Reading a nanobody interface on an archaeal MoaD/ThiS family protein, one variant at a time

The target is a MoaD/ThiS family protein from Archaea, a relative of the small sulfur carrier proteins. The binder is a nanobody of 121 residues. Residues are counted sequentially along each chain. Both the structures and the binding changes described here are computed from modelled interfaces; none is measured.

Target sequence: MDLFIQKFNQSLFYYSIGFMRIKVALYPEKNNSDLKIKSENATVLDVLTKLNIKPDTVIVMRDSKPIPVDDNINDGDKLKIIKVASGG

Starting nanobody: QVQLVESGGGLVQAGDSLRLSCAASGLTISNYVMGWFRQAPGREREFVASIISDDVQLYGTDSVKGRFAISRDNAKNTMYLQMNSLKPEDTAVYYCAASKSGAWTNEYDYWGQGTQVTVSS

The starting design sits on a patch of the target that mixes greasy, polar and charged residues. The binder's CDR2 lies along the target strand holding Asn31, Asn32, Ser33 and Leu35. There, Leu58 rests on the target's Leu26 and Asn31, Val56 on Leu35 and Lys50, and Ile52 on Leu51, while Gln57 and Tyr59 make backbone hydrogen bonds to Ser33 and Asn32. From CDR3, Trp104 covers Leu26, Glu29, Ile53, Val58 and Lys83 of the target, Thr105 hydrogen-bonds to Glu29, and Glu107 forms a salt bridge with Lys83. In the framework, Phe47 touches Asn31, and the binder's Lys65 lies near the target's Lys23, an unhelpful pairing of like charges.

1. The first variant carries p.Val33Ile in CDR1. Val33 sits at the edge of the interface, with only slight contact to the target's Asn52. The mutation is predicted to be tolerated, with no real change in binding, and the parent stays as it is. Ile33 keeps the same light contact, while the binder's Val56 loses its touch on the target's Leu35. One greasy side chain replaces another of similar size at the margin, which probably explains the small effect.

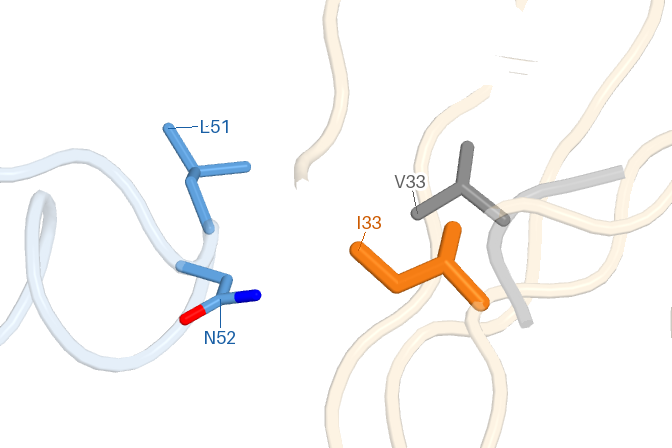
Close-up of p.Val33Ile near the target's Leu51 and Asn52, with the old side chain gray, the new one orange and the target's residues blue. Dashes in these pictures mark polar contacts in a single prediction; a bond that most other predictions lack is treated as absent in the text.

2. Next comes p.Thr105Ser in CDR3. Thr105 makes a backbone hydrogen bond and a further hydrogen bond to the target's Glu29, and also rests against it. This variant, too, is predicted to be tolerated, ranking level with the parent, which is kept. Ser105 holds both hydrogen bonds and gives up only the packing. Serine retains threonine's hydroxyl group, a likely reason that so little changes.

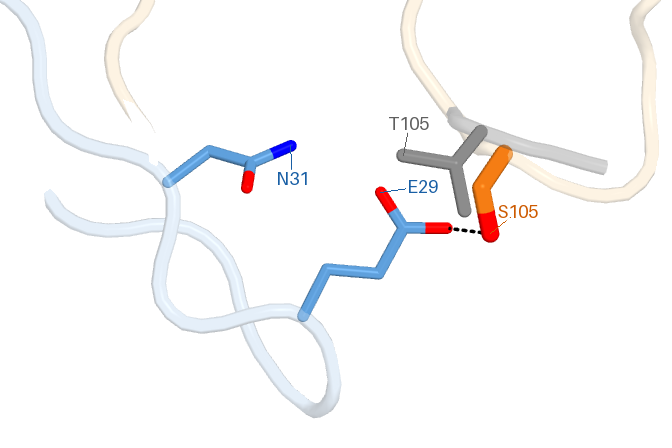
Close-up of p.Thr105Ser, with the target's Glu29 and Asn31.

3. In CDR2, p.Val56Tyr replaces a small greasy residue that lies on the target's Leu35 and Lys50. The mutation is predicted to be damaging, and the parent is retained. The model does not place the new interface reliably, so Tyr56 cannot be assigned contacts. Tyrosine is much larger than valine and carries a polar hydroxyl, so it may simply not fit here.

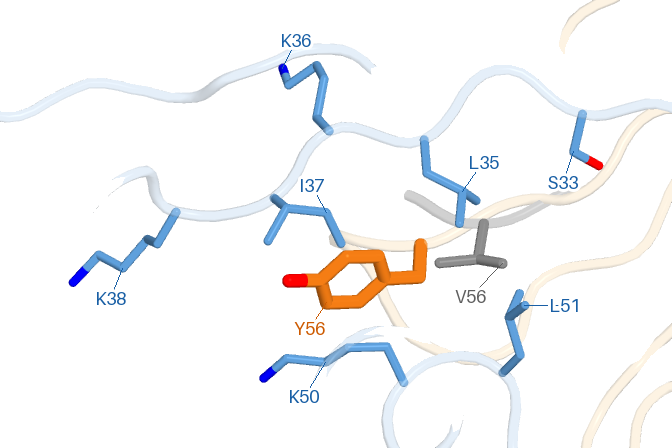
Close-up of p.Val56Tyr, with the target's Ser33, Leu35, Lys36, Ile37, Lys38, Lys50 and Leu51.

4. This variant combines p.Ile52Ala/p.Tyr59Arg/p.Thr105Val. In the parent, Ile52 rests on the target's Leu51, Tyr59 shares a backbone-to-backbone hydrogen bond with Asn32, and Thr105 holds Glu29 as described above. Together the mutations are predicted to be damaging, so the parent carries on. No dependable contacts emerge for the three new residues. Alanine is smaller than isoleucine and valine lacks threonine's hydroxyl; either loss could contribute, but the combination cannot say which mutation matters.

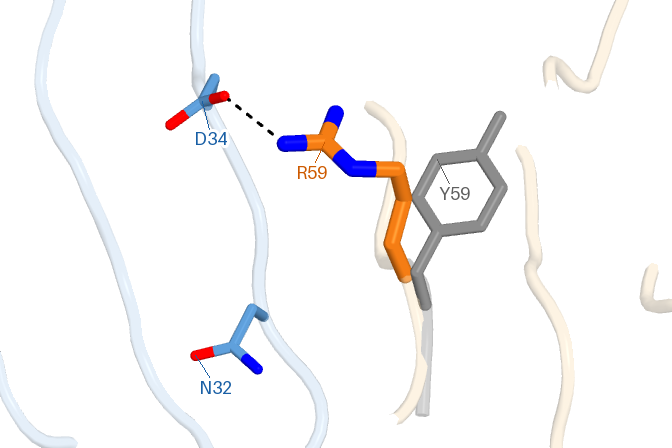
Close-up of p.Tyr59Arg from the triple variant, with the target's Asn32 and Asp34.

5. Here p.Leu58Gly removes a whole side chain from the middle of CDR2, where Leu58 covers the target's Leu26 and Asn31. The prediction is damaging, and the parent is unchanged. The position of Gly58 against the target is uncertain. With no side chain, glycine cannot supply leucine's greasy surface, which plausibly accounts for the loss.

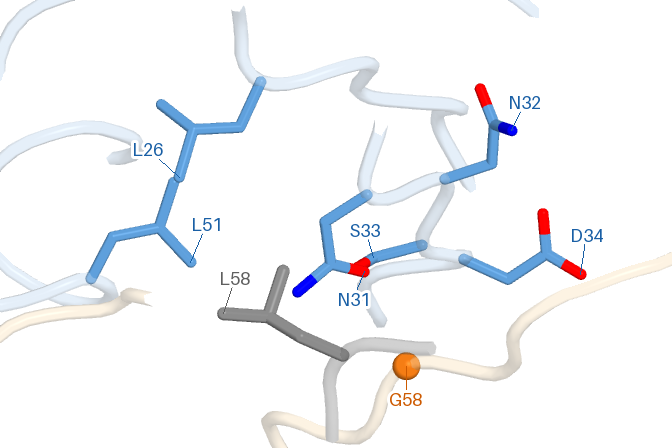
Close-up of p.Leu58Gly, with the target's Leu26, Asn31, Asn32, Ser33, Asp34 and Leu51.

6. Three conservative-looking mutations arrive together: p.Val56Leu/p.Leu58Ile/p.Gly102Ala. Val56 touches the target's Leu35 and Lys50, Leu58 touches Leu26 and Asn31, and Gly102 of CDR3 just grazes Asn52. The set is predicted to be strongly damaging, and the parent remains. None of the replacements has a trustworthy placement. All three stay nonpolar, so a change in size or shape is a likelier cause than polarity, though the responsible mutation is hidden by the combination.

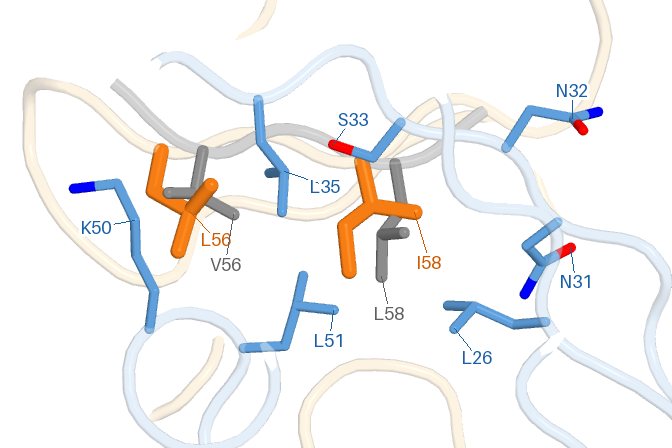
Close-up of p.Leu58Ile and p.Val56Leu, with the target's Leu26, Asn31, Asn32, Ser33, Leu35, Lys50 and Leu51.

7. This variant joins p.Gln57Val in CDR2 to p.Asn106Asp/p.Glu107Gly in CDR3. Gln57 reaches the target's Ser33 through its backbone, Asn106 lies lightly against Glu29 and Lys83, and Glu107 pairs with Lys83. The trio is predicted to be strongly advantageous and becomes the new parent. Val57 keeps the backbone hydrogen bond. Asp106 takes over the salt bridge to Lys83, although it also sits near the like-charged Glu29, and Gly107 has no lasting contact. The binder's Leu58, Tyr59 and Lys65 all gain contacts with the target's Asn32. Moving the negative charge from 107 to 106 may help, but the credit belongs to the three mutations jointly.

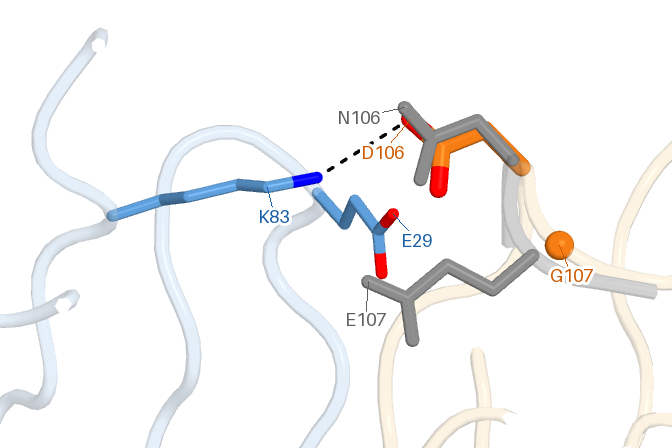
Close-up of p.Asn106Asp and p.Glu107Gly, with the target's Glu29 and Lys83.

8. On the new parent, p.Leu58Ile is tried alone. Leu58 now touches the target's Leu26, Asn31, Asn32 and Ser33. The mutation is predicted to be strongly damaging, and the parent stands. Where Ile58 would settle is unclear. Isoleucine has the same number of atoms as leucine and is just as greasy, so the difference probably lies in how its side chain branches.

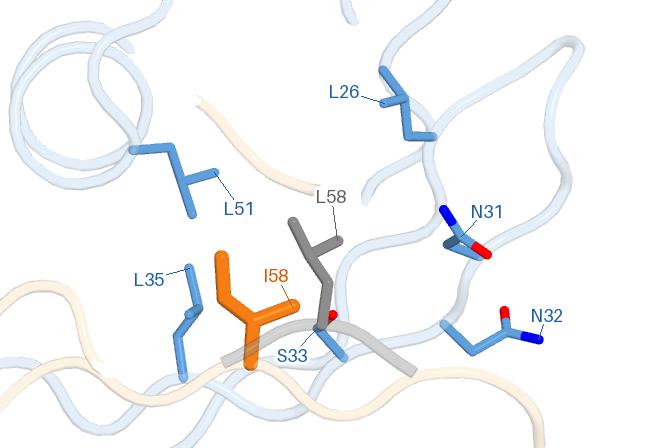
Close-up of p.Leu58Ile, with the target's Leu26, Asn31, Asn32, Ser33, Leu35 and Leu51.

9. In CDR3, p.Trp104Phe exchanges one aromatic residue for a smaller one. Trp104 lies across the target's Leu26, Tyr27, Glu29 and Lys83. The prediction is strongly damaging, and the parent is kept. Phe104 still meets Leu26, Glu29 and Lys83 and adds Ile53 and Val58, but not Tyr27; the neighboring Ala103 gains Leu51. Elsewhere, Leu58 loses Asn31, while Tyr59 and Lys65 each lose a hydrogen bond to Asn32. Phenylalanine's smaller ring may support the surrounding interface less well.

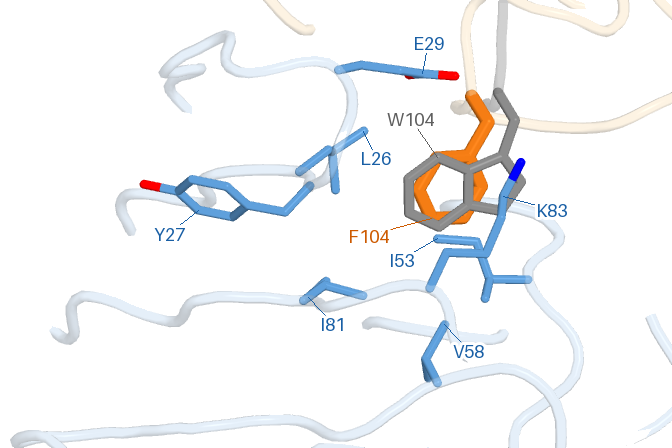
Close-up of p.Trp104Phe, with the target's Leu26, Tyr27, Glu29, Ile53, Val58, Ile81 and Lys83.

10. With p.Gly102Asp, a charged residue enters CDR3 at a spot where glycine only brushes the target's Leu51 and Asn52. The variant is predicted to be strongly damaging, leaving the parent in place. The model gives no reliable position for Asp102. The likely problem is an added side chain, and a negative charge, close to greasy Leu51.

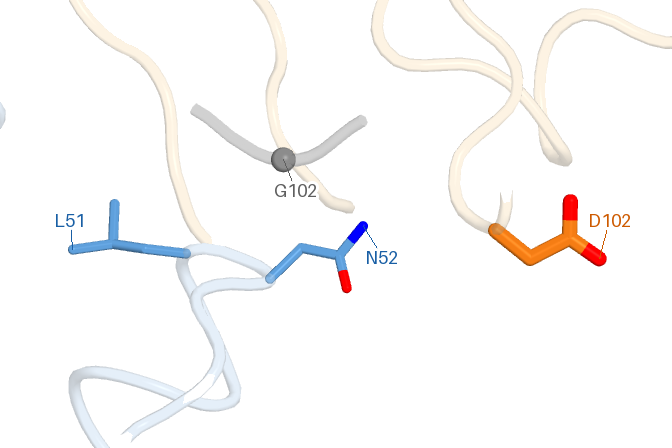
Close-up of p.Gly102Asp, laid onto the earlier design's pose, with the target's Leu51 and Asn52.

11. Another triple follows: p.Val56Glu/p.Tyr59Gln/p.Asp106Asn. Val56 covers the target's Leu35 and Lys50, Tyr59 hydrogen-bonds to Asn32 through its backbone, and Asp106 holds the salt bridge to Lys83. The combination is predicted to be strongly damaging, and the parent survives. Contacts for the new residues cannot be read with any assurance. Asparagine has no charge to offer Lys83, and glutamate puts a charge beside Leu35; both are plausible faults, but neither is isolated.

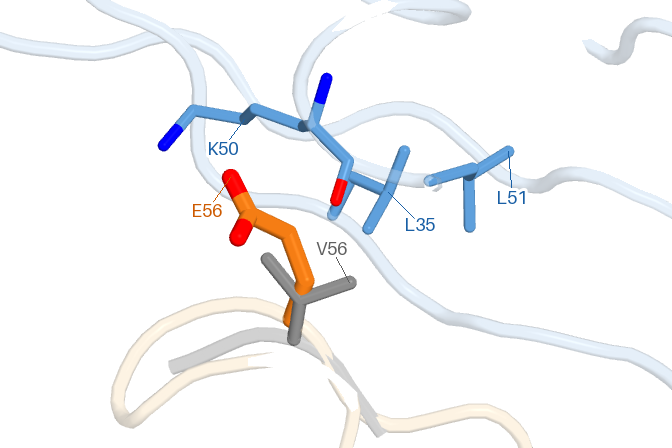
Close-up of p.Val56Glu, laid onto the earlier design's pose, with the target's Leu35, Lys50 and Leu51.

12. The mutation p.Ala103Met lengthens a small CDR3 residue that rests on the target's Ile53. It is predicted to be strongly damaging, so the parent does not change. Met103 has no clear placement. Since methionine is also nonpolar, its extra length is the more likely difficulty.

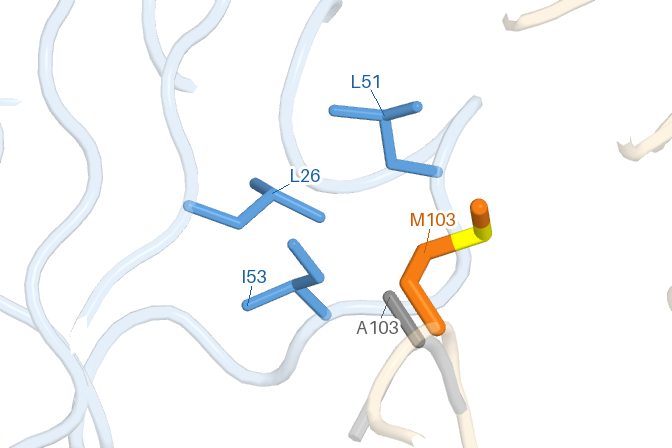
Close-up of p.Ala103Met, with the target's Leu26, Leu51 and Ile53.

13. Three aromatic residues come in at once with p.Ile52Phe/p.Leu58Phe/p.Ser101Trp. Ile52 rests on the target's Leu51, Leu58 spans Leu26 and Asn31 to Ser33, and Ser101 of CDR3 lightly meets Asn52. The variant is predicted to be strongly damaging, and the parent is retained. The modelled interface is too uncertain to show what the new rings touch. All three additions are bulky, so crowding is a reasonable suspicion, with no way to divide the blame.

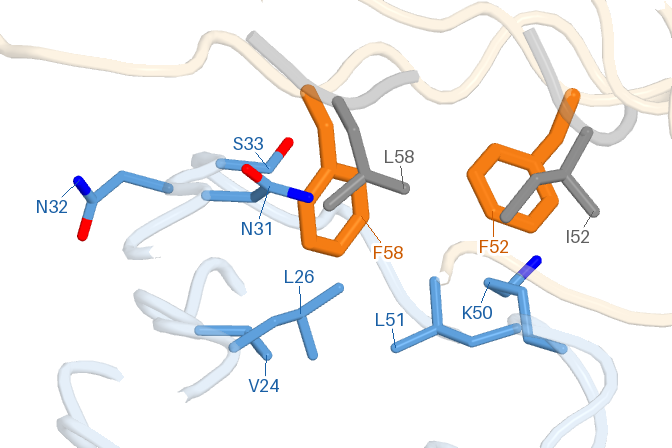
Close-up of p.Leu58Phe and p.Ile52Phe, with the target's Val24, Leu26, Asn31, Asn32, Ser33, Lys50 and Leu51.

14. Position 58 is revisited with p.Leu58Pro, again replacing the leucine that touches the target's Leu26, Asn31, Asn32 and Ser33. The result is predicted to be strongly damaging, and the parent holds. Pro58 cannot be located with confidence. Proline's compact, rigid ring is a poor substitute for leucine's longer, flexible side chain.

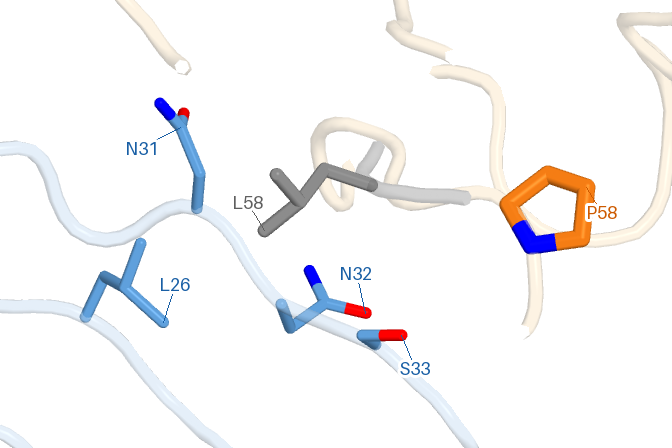
Close-up of p.Leu58Pro, laid onto the earlier design's pose, with the target's Leu26, Asn31, Asn32 and Ser33.

15. The variant p.Thr105Tyr places a large aromatic residue where Thr105 makes its two hydrogen bonds to the target's Glu29 and rests against it. This is predicted to be strongly damaging, and the parent continues. No firm contacts can be given for Tyr105. Tyrosine also has a hydroxyl group, so its bulk is the likelier obstacle.

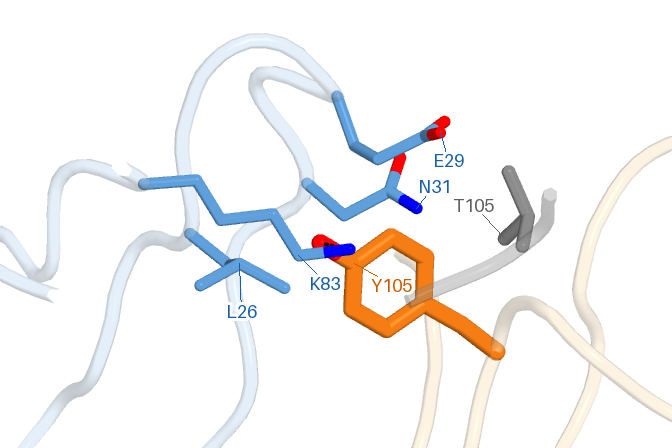
Close-up of p.Thr105Tyr, with the target's Leu26, Glu29, Asn31 and Lys83.

16. Now p.Tyr59Arg is tested by itself in CDR2. Tyr59 contacts the target's Asn32 through backbone hydrogen bonds. The mutation is predicted to be advantageous, and this variant becomes the parent. Arg59 keeps the backbone-to-backbone hydrogen bond but loses the additional one. The binder's Lys65 loses its hydrogen bond to Asn32 and its salt bridge to Asp34, along with its unfavorable closeness to Lys23. These contacts do not explain the gain.

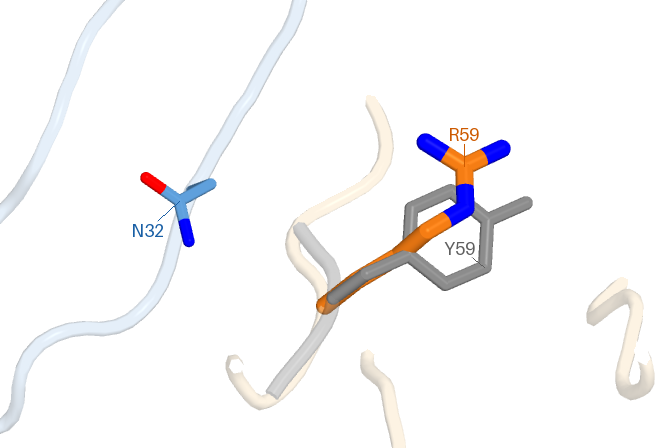
Close-up of p.Tyr59Arg, with the target's Asn32.

The best design overall is therefore the starting nanobody with p.Gln57Val/p.Tyr59Arg/p.Asn106Asp/p.Glu107Gly. It is predicted to bind far better than the start, though confidence in its modelled interface is only moderate.

Final nanobody: QVQLVESGGGLVQAGDSLRLSCAASGLTISNYVMGWFRQAPGREREFVASIISDDVVLRGTDSVKGRFAISRDNAKNTMYLQMNSLKPEDTAVYYCAASKSGAWTDGYDYWGQGTQVTVSS

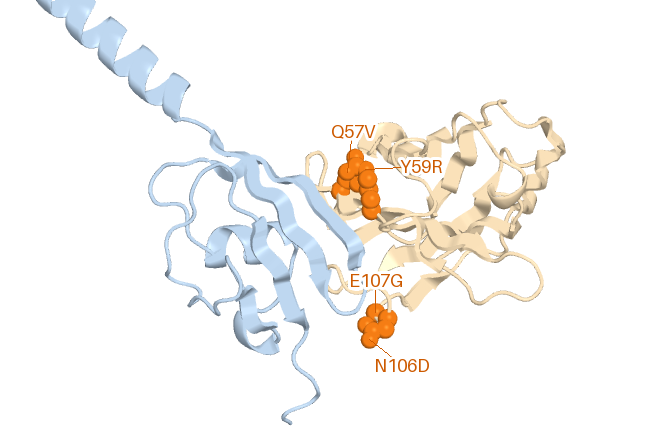
The whole final complex, with the target pale blue, the binder pale orange, and the side chains that differ from the start shown as orange spheres.

What does this target want from a binder? The predictions favor a greasy CDR2 centered on Leu58, lying over the target's Leu26 and the strand from Asn31. Glycine, isoleucine and proline each fail there alone, so leucine itself seems to matter, not just greasiness. Val56, against Leu35 and Lys50, is best left small and nonpolar: tyrosine is damaging alone, while leucine and glutamate appear only in failing combinations. Ile52, facing Leu51, also looks worth keeping, but its mutations were never isolated.

In CDR3, the predictions favor a full tryptophan at 104, a small residue at 103 beside Ile53, and glycine at 102, where aspartate is damaging. Position 105 wants a small side chain with a hydroxyl to meet Glu29; threonine and serine serve about equally, and tyrosine does not. A negative charge at 106 suits Lys83, though its benefit was seen only alongside the changes at 57 and 107.

Position 59 meets Asn32 through its backbone, and arginine is favored there in the improved design, for reasons the contacts leave open. Position 33, at the edge, accepts either valine or isoleucine. The main things to avoid are bulk in the tight CDR3 positions, and any change of shape at Leu58.